The target is a diguanylate cyclase from Gammaproteobacteria.

Target sequence: MVKKAKAAGEPLSVIALDIDHFKAVNDKHGHHVGDSVLVDTAVIFQQYSQDGDLVAQFGGEEFVTLLLCADHAEARSCAERIREGVDAGNGLDVRITVSIGVAEVNTAMESVENAFSRADKALYQAKALGRNHVCCSEAVAGGVSFT

Starting minibinder: NPPPERQFRVNAASLKSPRTIELLKILAAAVVRMGFELYLWDPRAGREPVRLDAEEIASAPSVAEIRRIIREAQ

Predicted complex (target, then binder):
């Protein structure tokens, strides 16, 4: 798939998403509400995904999407729509936000798991900037300001 | 932050097109390399996630074979 996308000139991107303060949701409302928040977030994430996007939950509260045919700009736009949709509260009984990291896969130079790692680092940066943010690896990976 | 679990739980709603089945193969290969586990999850169905054989999916020669592997896991 990565080889196929490269050969066809099709970009591939990774979005990593984490529910902000999910422990606090569990602490305040109990685990049954936290589980409902996870389900609702998965539904919202899938709703904002295009046909052909693969959405997965990773760990307890993190989600990952593989976006076929999405370059950096398209993936950032998708991530921002997801962030905005969650922030607006539509489809959610509990007010939450999400932090998001984005990385376009360098299909010539890296494995997809390296791209997951880059998206995860951008996600960490989004949390460090105050949460409820989208950060992109190219902006972060190209600069030393993060370190 | 504690390390996340070593599981990827693919949303079953994602797996409608051949393109996402091809992406599942890529994810499965990554899951194998990381030593993680792969599951199928339907958040609206209320059922427990179903384990997928990531090595079999990563090695599958076609979308049709991956769809067969998914069907047989359920």
């Amino acid at each position: 798939m990565v080889k196929k996308a490269k050969a066809a000139g099709e970009p591939l991107s990774v979005i990593a998403l984490d529910i902000d303060h999910f422990k606090a949701v569990n602490d305040k409302h109990g685990h049954h509400v936290g589980d409902s928040v996870l389900v609702d977030t998965a539904v919202i994430f899938q709703q904002y995904s295009q046909d052909g996007d693969l959405v997965a939950q990773f760990g307890g509260e993190e989600f990952v999407t593989l976006l076929l045919c999405a370059d950096h700009a398209e993936a950032r736009s998708c991530a921002e729509r997801i962030r905005e949709g969650v922030d607006a509260g539509n489809g959610l009984d509990v007010r939450i936000t999400v932090s998001i990291g984005v990385a376009e896969v360098n299909t010539a130079m890296e494995s997809v798991e390296n791209a997951f790692s880059r998206a995860d680092k951008a996600l960490y940066q989004a949390k460090a900037l105050g949460r409820n943010h989208v950060c992109c690896s190219e902006a972060v990976a190209g600069g030393v300001s993060f370190t | 932050n504690p390390p996340p679990e070593r599981q990827f739980r693919v949303n079953a709603a994602s797996l409608k097109s051949p393109r996402t089945i091809e992406l599942l193969k890529i994810l499965a290969a990554a899951v194998v390399r990381m030593g993680f586990e792969l599951y199928l999850w339907d958040p609206r169905a209320g059922r427990e996630p179903v384990r997928l054989d990531a090595e079999e999916i990563a090695s599958a020669p076609s979308v049709a074979e991956i769809r067969r592997i998914i069907r047989e896991a359920q």

None of these binders has been made or assayed, so every structure and outcome here is a computed prediction.

## Variant 1: A29E

Binder A29 sits in the first helix and has no lasting contact with the target. Can A29E matter from there?

Prediction: The edit is predicted to improve binding, and this variant becomes the baseline. E29 also stays clear of the target, while binder R9 loses its packing against target Q57. The contacts do not explain the gain.

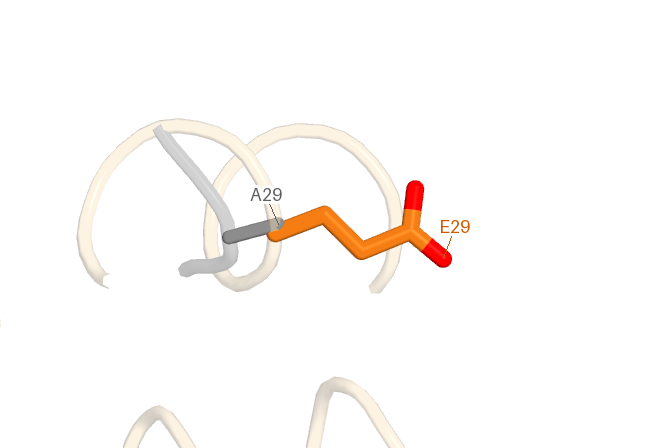
A29E, with no target residue near enough to draw; close-ups show old side chains in gray, new ones in orange and target residues in blue. In every panel, a dashed line is a polar contact in that particular model; the text follows the consensus of the predictions, so the two can differ.

## Variant 2: R19V

Binder R19, in the first helix, rests against target L68. What happens when R19V replaces its long, charged side chain with a short, nonpolar one?

Prediction: The variant scores about level with the baseline and is not kept. V19 touches target L68 and G52, and binder R9 regains its packing on target Q57. Contact with L68 apparently needs only some hydrocarbon, which either side chain supplies.

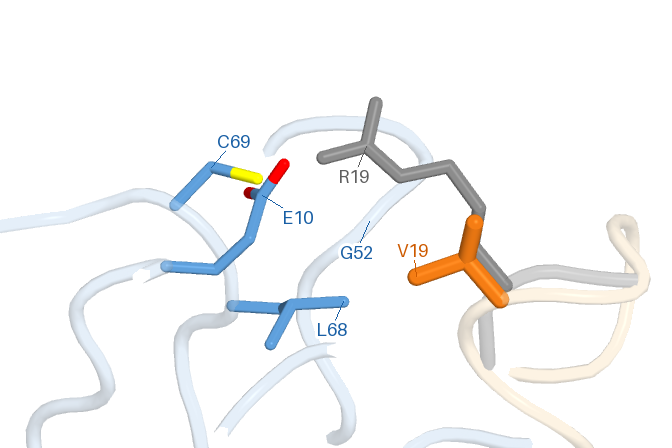
R19V beside target E10, G52, L68 and C69.

## Variant 3: N11S, S14A and L24N

In the binder's first strand, N11 packs against target V55 and pairs with its backbone. Binder loop residue S14 hydrogen-bonds to target Q46 and the V55 backbone and touches target L54, which L24 in the binder's first helix only grazes. How do N11S, S14A and L24N fare together?

Prediction: The variant scores far below the baseline and is discarded. It cannot be placed reliably on the target, so its contacts are unknown. Removing the hydroxyl at 14, shortening residue 11 or making residue 24 polar could each contribute.

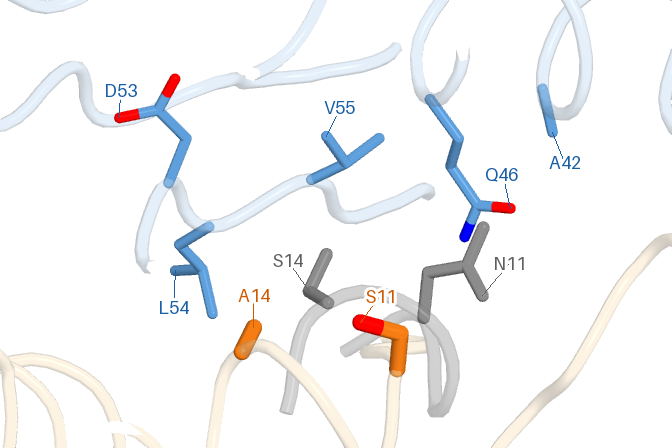
S14A and N11S near target A42, Q46, L54 and V55.

## Variant 4: A13L

Binder A13 lies in a loop against target Q46. What does the extra bulk of A13L do?

Prediction: Modelled binding is essentially unchanged, so A13 stays. L13 still touches only Q46, suggesting that its added carbons find little to bury against. New contacts elsewhere, including a backbone hydrogen bond from binder P4 to target G59, bring no net benefit.

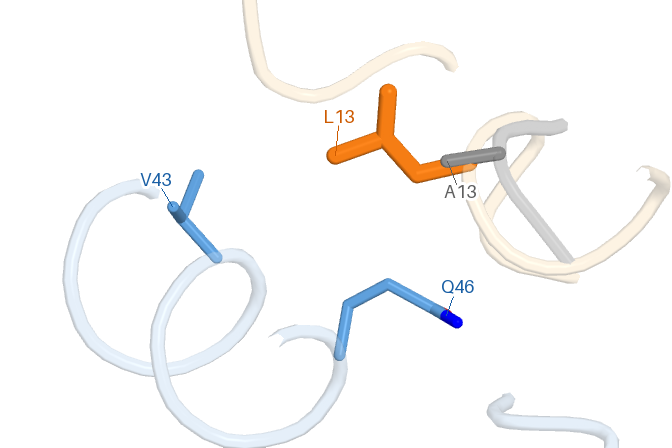
A13L beside target V43 and Q46.

## Variant 5: R6M, R33Q and M34I

Binder loop residue R6 brushes target F58. In the binder's first helix, R33 and M34 both lie against target E113, with R33 forming a salt bridge. What follows from R6M, R33Q and M34I?

Prediction: These edits are predicted to diminish binding sharply, and the baseline stands. Q33 and I34 still touch E113, but the salt bridge is gone and M6 has no stable partner. Lost charge may matter, or branched isoleucine may fit less well than flexible methionine; the variant cannot separate these causes.

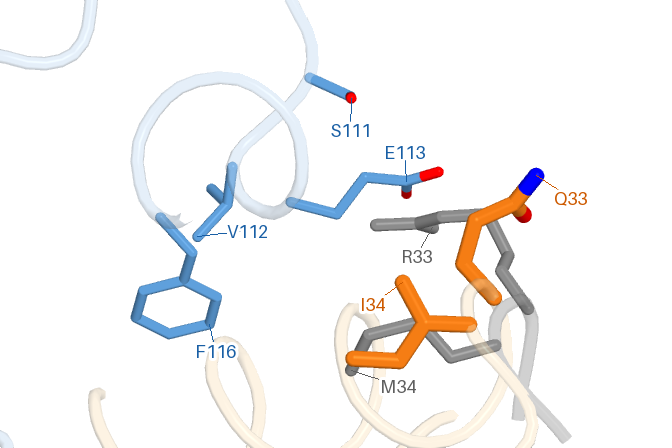
R33Q and M34I near target V112, E113 and F116.

## Variant 6: N11L, S14T and R33E

Binder N11 pairs with target V55, binder S14 bonds to target Q46 and V55, and binder R33 bridges to target E113. Where do N11L, S14T and the charge reversal R33E leave the design?

Prediction: It scores about the same as the baseline, and none of the edits is carried forward. L11 keeps the backbone pairing and adds packing on target A42 and Q46. T14 retains the bond to V55 but loses the one to Q46, and E33 puts a negative charge beside E113. Either the salt bridge is dispensable or gains elsewhere offset its loss.

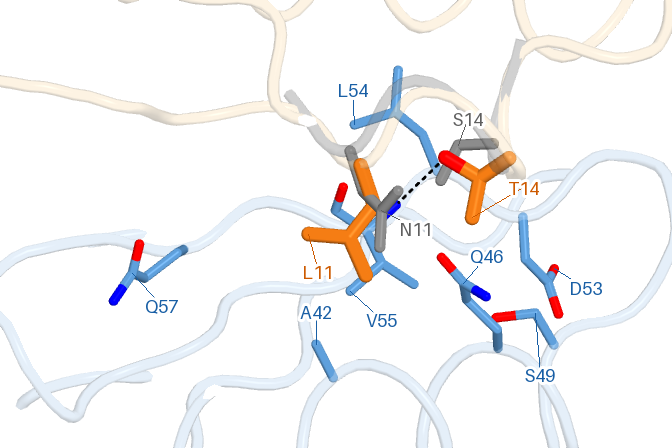
N11L and S14T near target A42, Q46, L54 and V55.

## Variant 7: N11L and S17N

Binder N11 lies along target V55, while binder loop residue S17 hydrogen-bonds to the backbone of target D51. What if N11L comes with S17N?

Prediction: The pair is predicted to boost binding and enters the baseline. L11 holds the V55 pairing and reaches target A42, while N17 bonds to D51 and packs against it and target G52. Binder F8 also gains contact with target V64. Leucine plausibly suits the nonpolar A42 and V55, though this variant alone cannot assign the credit.

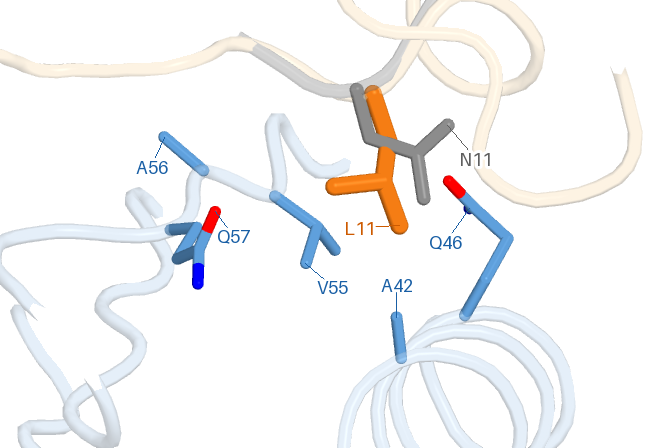
N11L among target A42, Q46, V55 and Q57.

## Variant 8: M34R

Binder M34, in the first helix, leans on the acidic target residue E113. How does a positive charge, M34R, fare there?

Prediction: The edit is predicted to impair binding, so methionine remains. R34 touches E113 without forming a salt bridge, and binder F8 loses contact with target V64. Arginine may pay for shedding water at the interface without getting a charge pair in return.

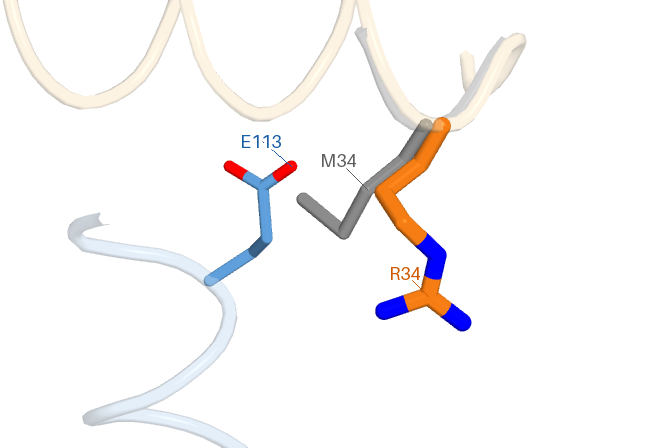
M34R beside target E113.

## Variant 9: L11N, F36A and R44K

Binder L11 covers target A42 and V55, and binder loop residues F36 and R44 touch target F58 and V43, respectively. What is the effect of L11N, F36A and R44K?

Prediction: The result scores far below the baseline and is dropped. N11 keeps only the backbone bond, A36 no longer reaches F58, and K44 still meets V43. Binder F8 also parts from target V64, and binder S14 loses its bonds to target Q46. Thinner hydrophobic packing at both 11 and 36 is a likely cause.

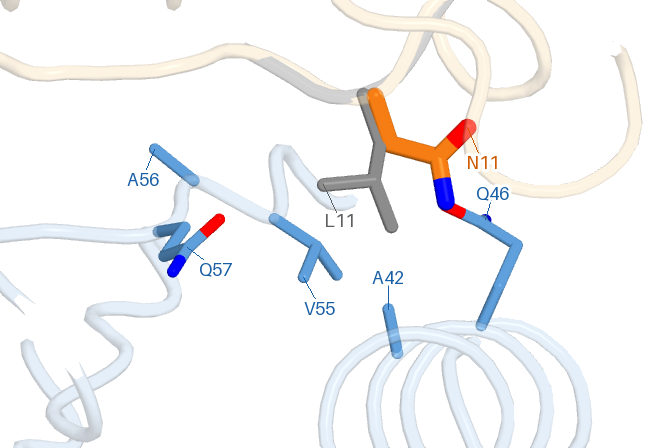
L11N among target A42, Q46, V55 and Q57.

## Variant 10: A12R and R19K

Binder loop residue A12 has no regular target partner, while binder R19 touches target L68. Do A12R and R19K shift the balance?

Prediction: Expected binding hardly moves, and the baseline is retained. R12 finds no partner either, and K19 meets target M1 as well as L68. As with valine earlier, position 19 seems tolerant while the L68 contact survives.

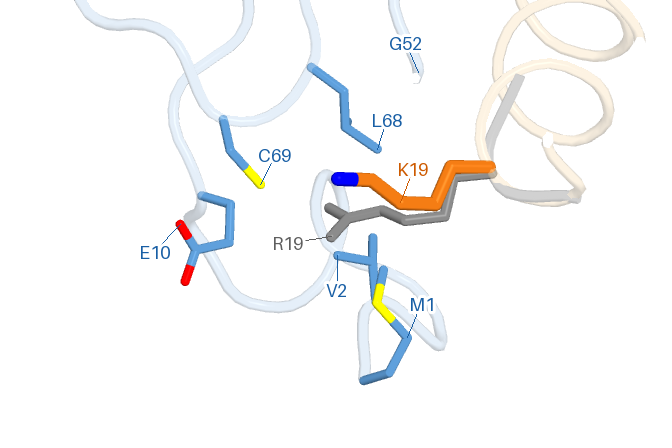
R19K near target M1, E10, G52 and L68.

## Variant 11: N17A

Binder N17 hydrogen-bonds to target D51 and nestles against that residue and G52. What happens when N17A removes its amide?

Prediction: The variant scores on a par with the baseline, which keeps N17. A17 merely skims G52, so the lost bond appears to be worth little. This points to N11L as the likelier source of the gain in variant 7.

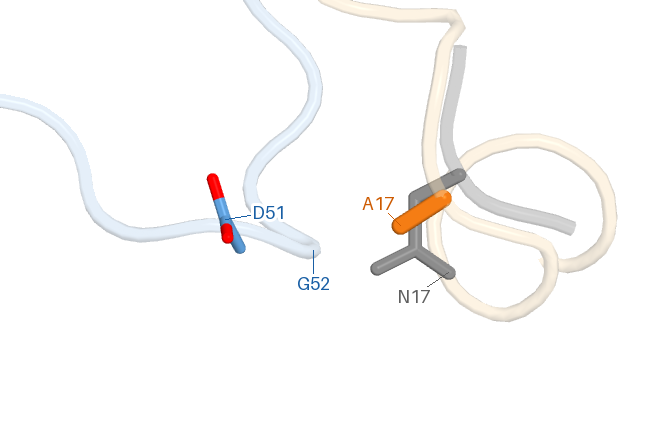
N17A beside target D51 and G52.

## Variant 12: L27P and E29N

Within the binder's first helix, L27 presses on target F116, while E29 has no persistent target contact. How does the design respond to L27P and E29N?

Prediction: The edits are predicted to impair binding severely and are rejected. No trustworthy bound arrangement emerges. Proline lacks the backbone NH that a helix uses for hydrogen bonding, so a disrupted helix is the natural suspect, although losing E29 may also contribute.

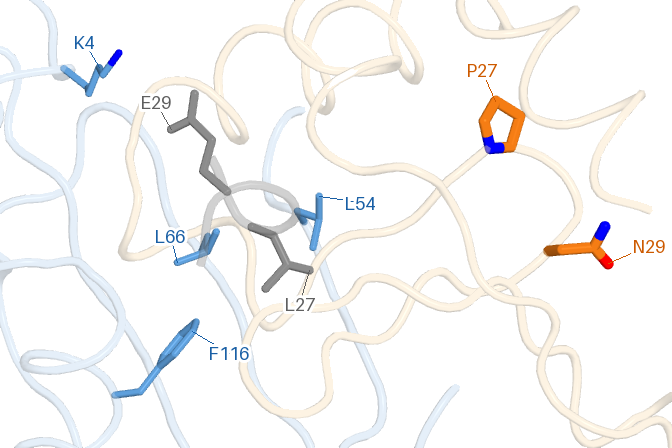
L27P and E29N, overlaid on the baseline's pose, near target K4, L54, L66 and F116.

## Variant 13: S14N, T20V and E22R

Binder S14 bonds to target Q46 and V55. In the binder's first helix, T20 touches target G52, D53 and L54, and E22 just reaches target K6. What comes of S14N, T20V and E22R?

Prediction: This variant scores above the baseline and replaces it. R22 forms a salt bridge with target E10 and lies against target L68. N14 gives up serine's hydrogen bonds and rests on target D51, while V20 touches only G52. Binder R19 gains target G52 and C69, and binder N17 loses its contacts. The new charge pair and packing may outweigh the lost bonds, but no single edit is isolated.

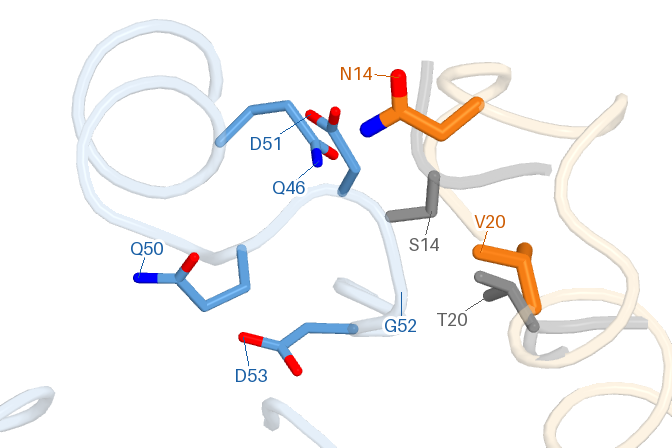
S14N and T20V, with the old binder overlaid on the new pose, near target Q46, D51, G52 and D53.

## Variant 14: E5K and F8L

Binder loop residue E5 grazes target F58, and F8, in the binder's first strand, sits among target A56, F58, V64 and F116. How do E5K and F8L compare?

Prediction: Together they are predicted to diminish binding, and neither is adopted. L8 keeps A56 and F58 but misses V64 and F116, and K5 has no steady partner. The salt bridge from binder R22 to target E10 also disappears. Leucine is probably too small to span the patch that the ring covers, though E5K may share the blame.

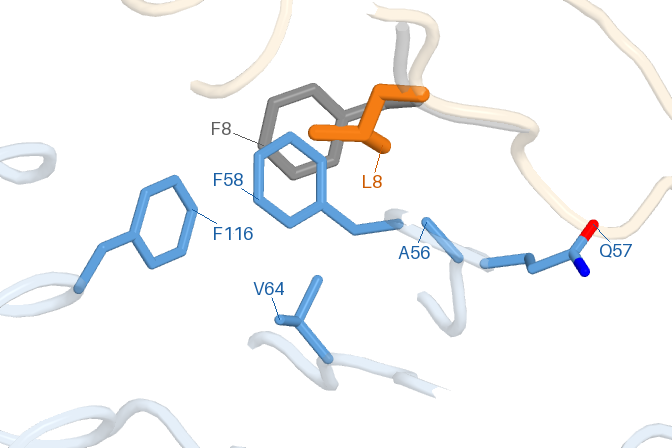
F8L among target A56, F58, V64 and F116.

## Variant 15: V10T

Binder V10, in the first strand, contacts target L54. Does it matter if V10T swaps a methyl for a hydroxyl?

Prediction: Computed binding is much the same, and valine stays. T10 still meets L54, and binder N14 gains a hydrogen bond to the backbone of target D51. Threonine's similar branched shape, well suited to strands, probably preserves the fit.

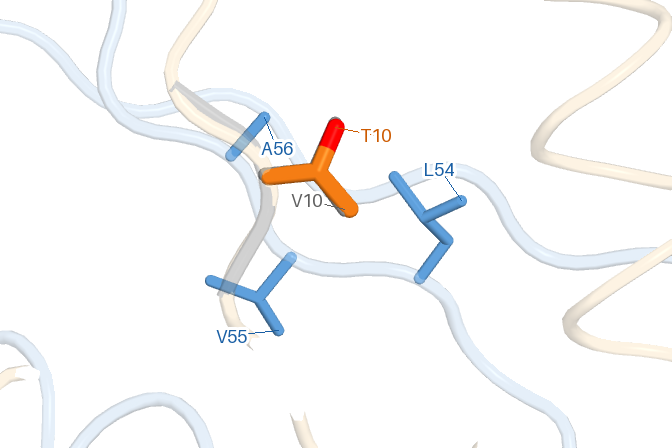
V10T beside target L54, V55 and A56.

## Variant 16: R9M

Binder R9, also in the first strand, packs against target Q57 and shares a backbone hydrogen bond with it. What does removing the charge with R9M do?

Prediction: The score stays close to that of the baseline, so R9 remains. M9 preserves both interactions, which suggests that this position relies on its backbone and hydrocarbon stem more than on charge.

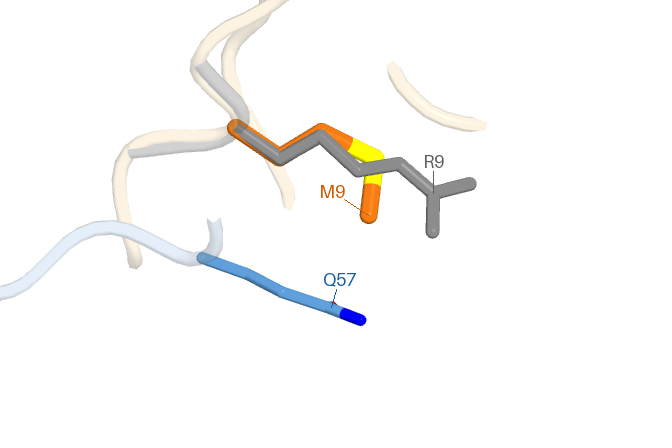
R9M beside target Q57.

## What the target wants

The best design is variant 13, which carries N11L, S14N, S17N, T20V, E22R and A29E. It scores far above the starting design, and its interface is predicted with confidence.

Final sequence: NPPPERQFRVLAANLKNPRVIRLLKILAEAVVRMGFELYLWDPRAGREPVRLDAEEIASAPSVAEIRRIIREAQ

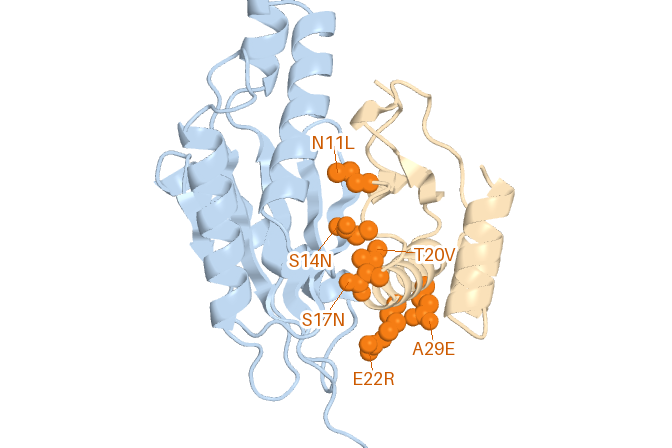
The final complex, with the target in pale blue, the binder in pale orange and the side chains that differ from the start as orange spheres.

The predictions favor a binder strand whose backbone pairs with target Q57 and V55 through positions 9 and 11, reinforced by hydrophobic side chains. That means an aromatic ring at binder position 8, spanning target A56, F58, V64 and F116, and leucine at 11, against target A42 and V55. Binder F36 on target F58 also looks worth keeping.

They also favor an intact first helix, with binder L23 and L27 covering target L54, L66, L68 and F116. Arginine at binder position 22 pairs with target E10, methionine is preferred at 34 beside target E113, and glutamate outscores alanine at 29 for reasons the contacts do not reveal. The preferences at 8, 11, 22, 27 and 36 are inferred from combined edits, and the role of L23 from its contacts alone.

Binder positions 9, 10, 12, 13, 17 and 19 tolerate the substitutions tried. The predictions argue against proline within the helix, against shrinking the hydrophobic anchors, and against arginine at 34, where a nearby opposite charge yields no salt bridge.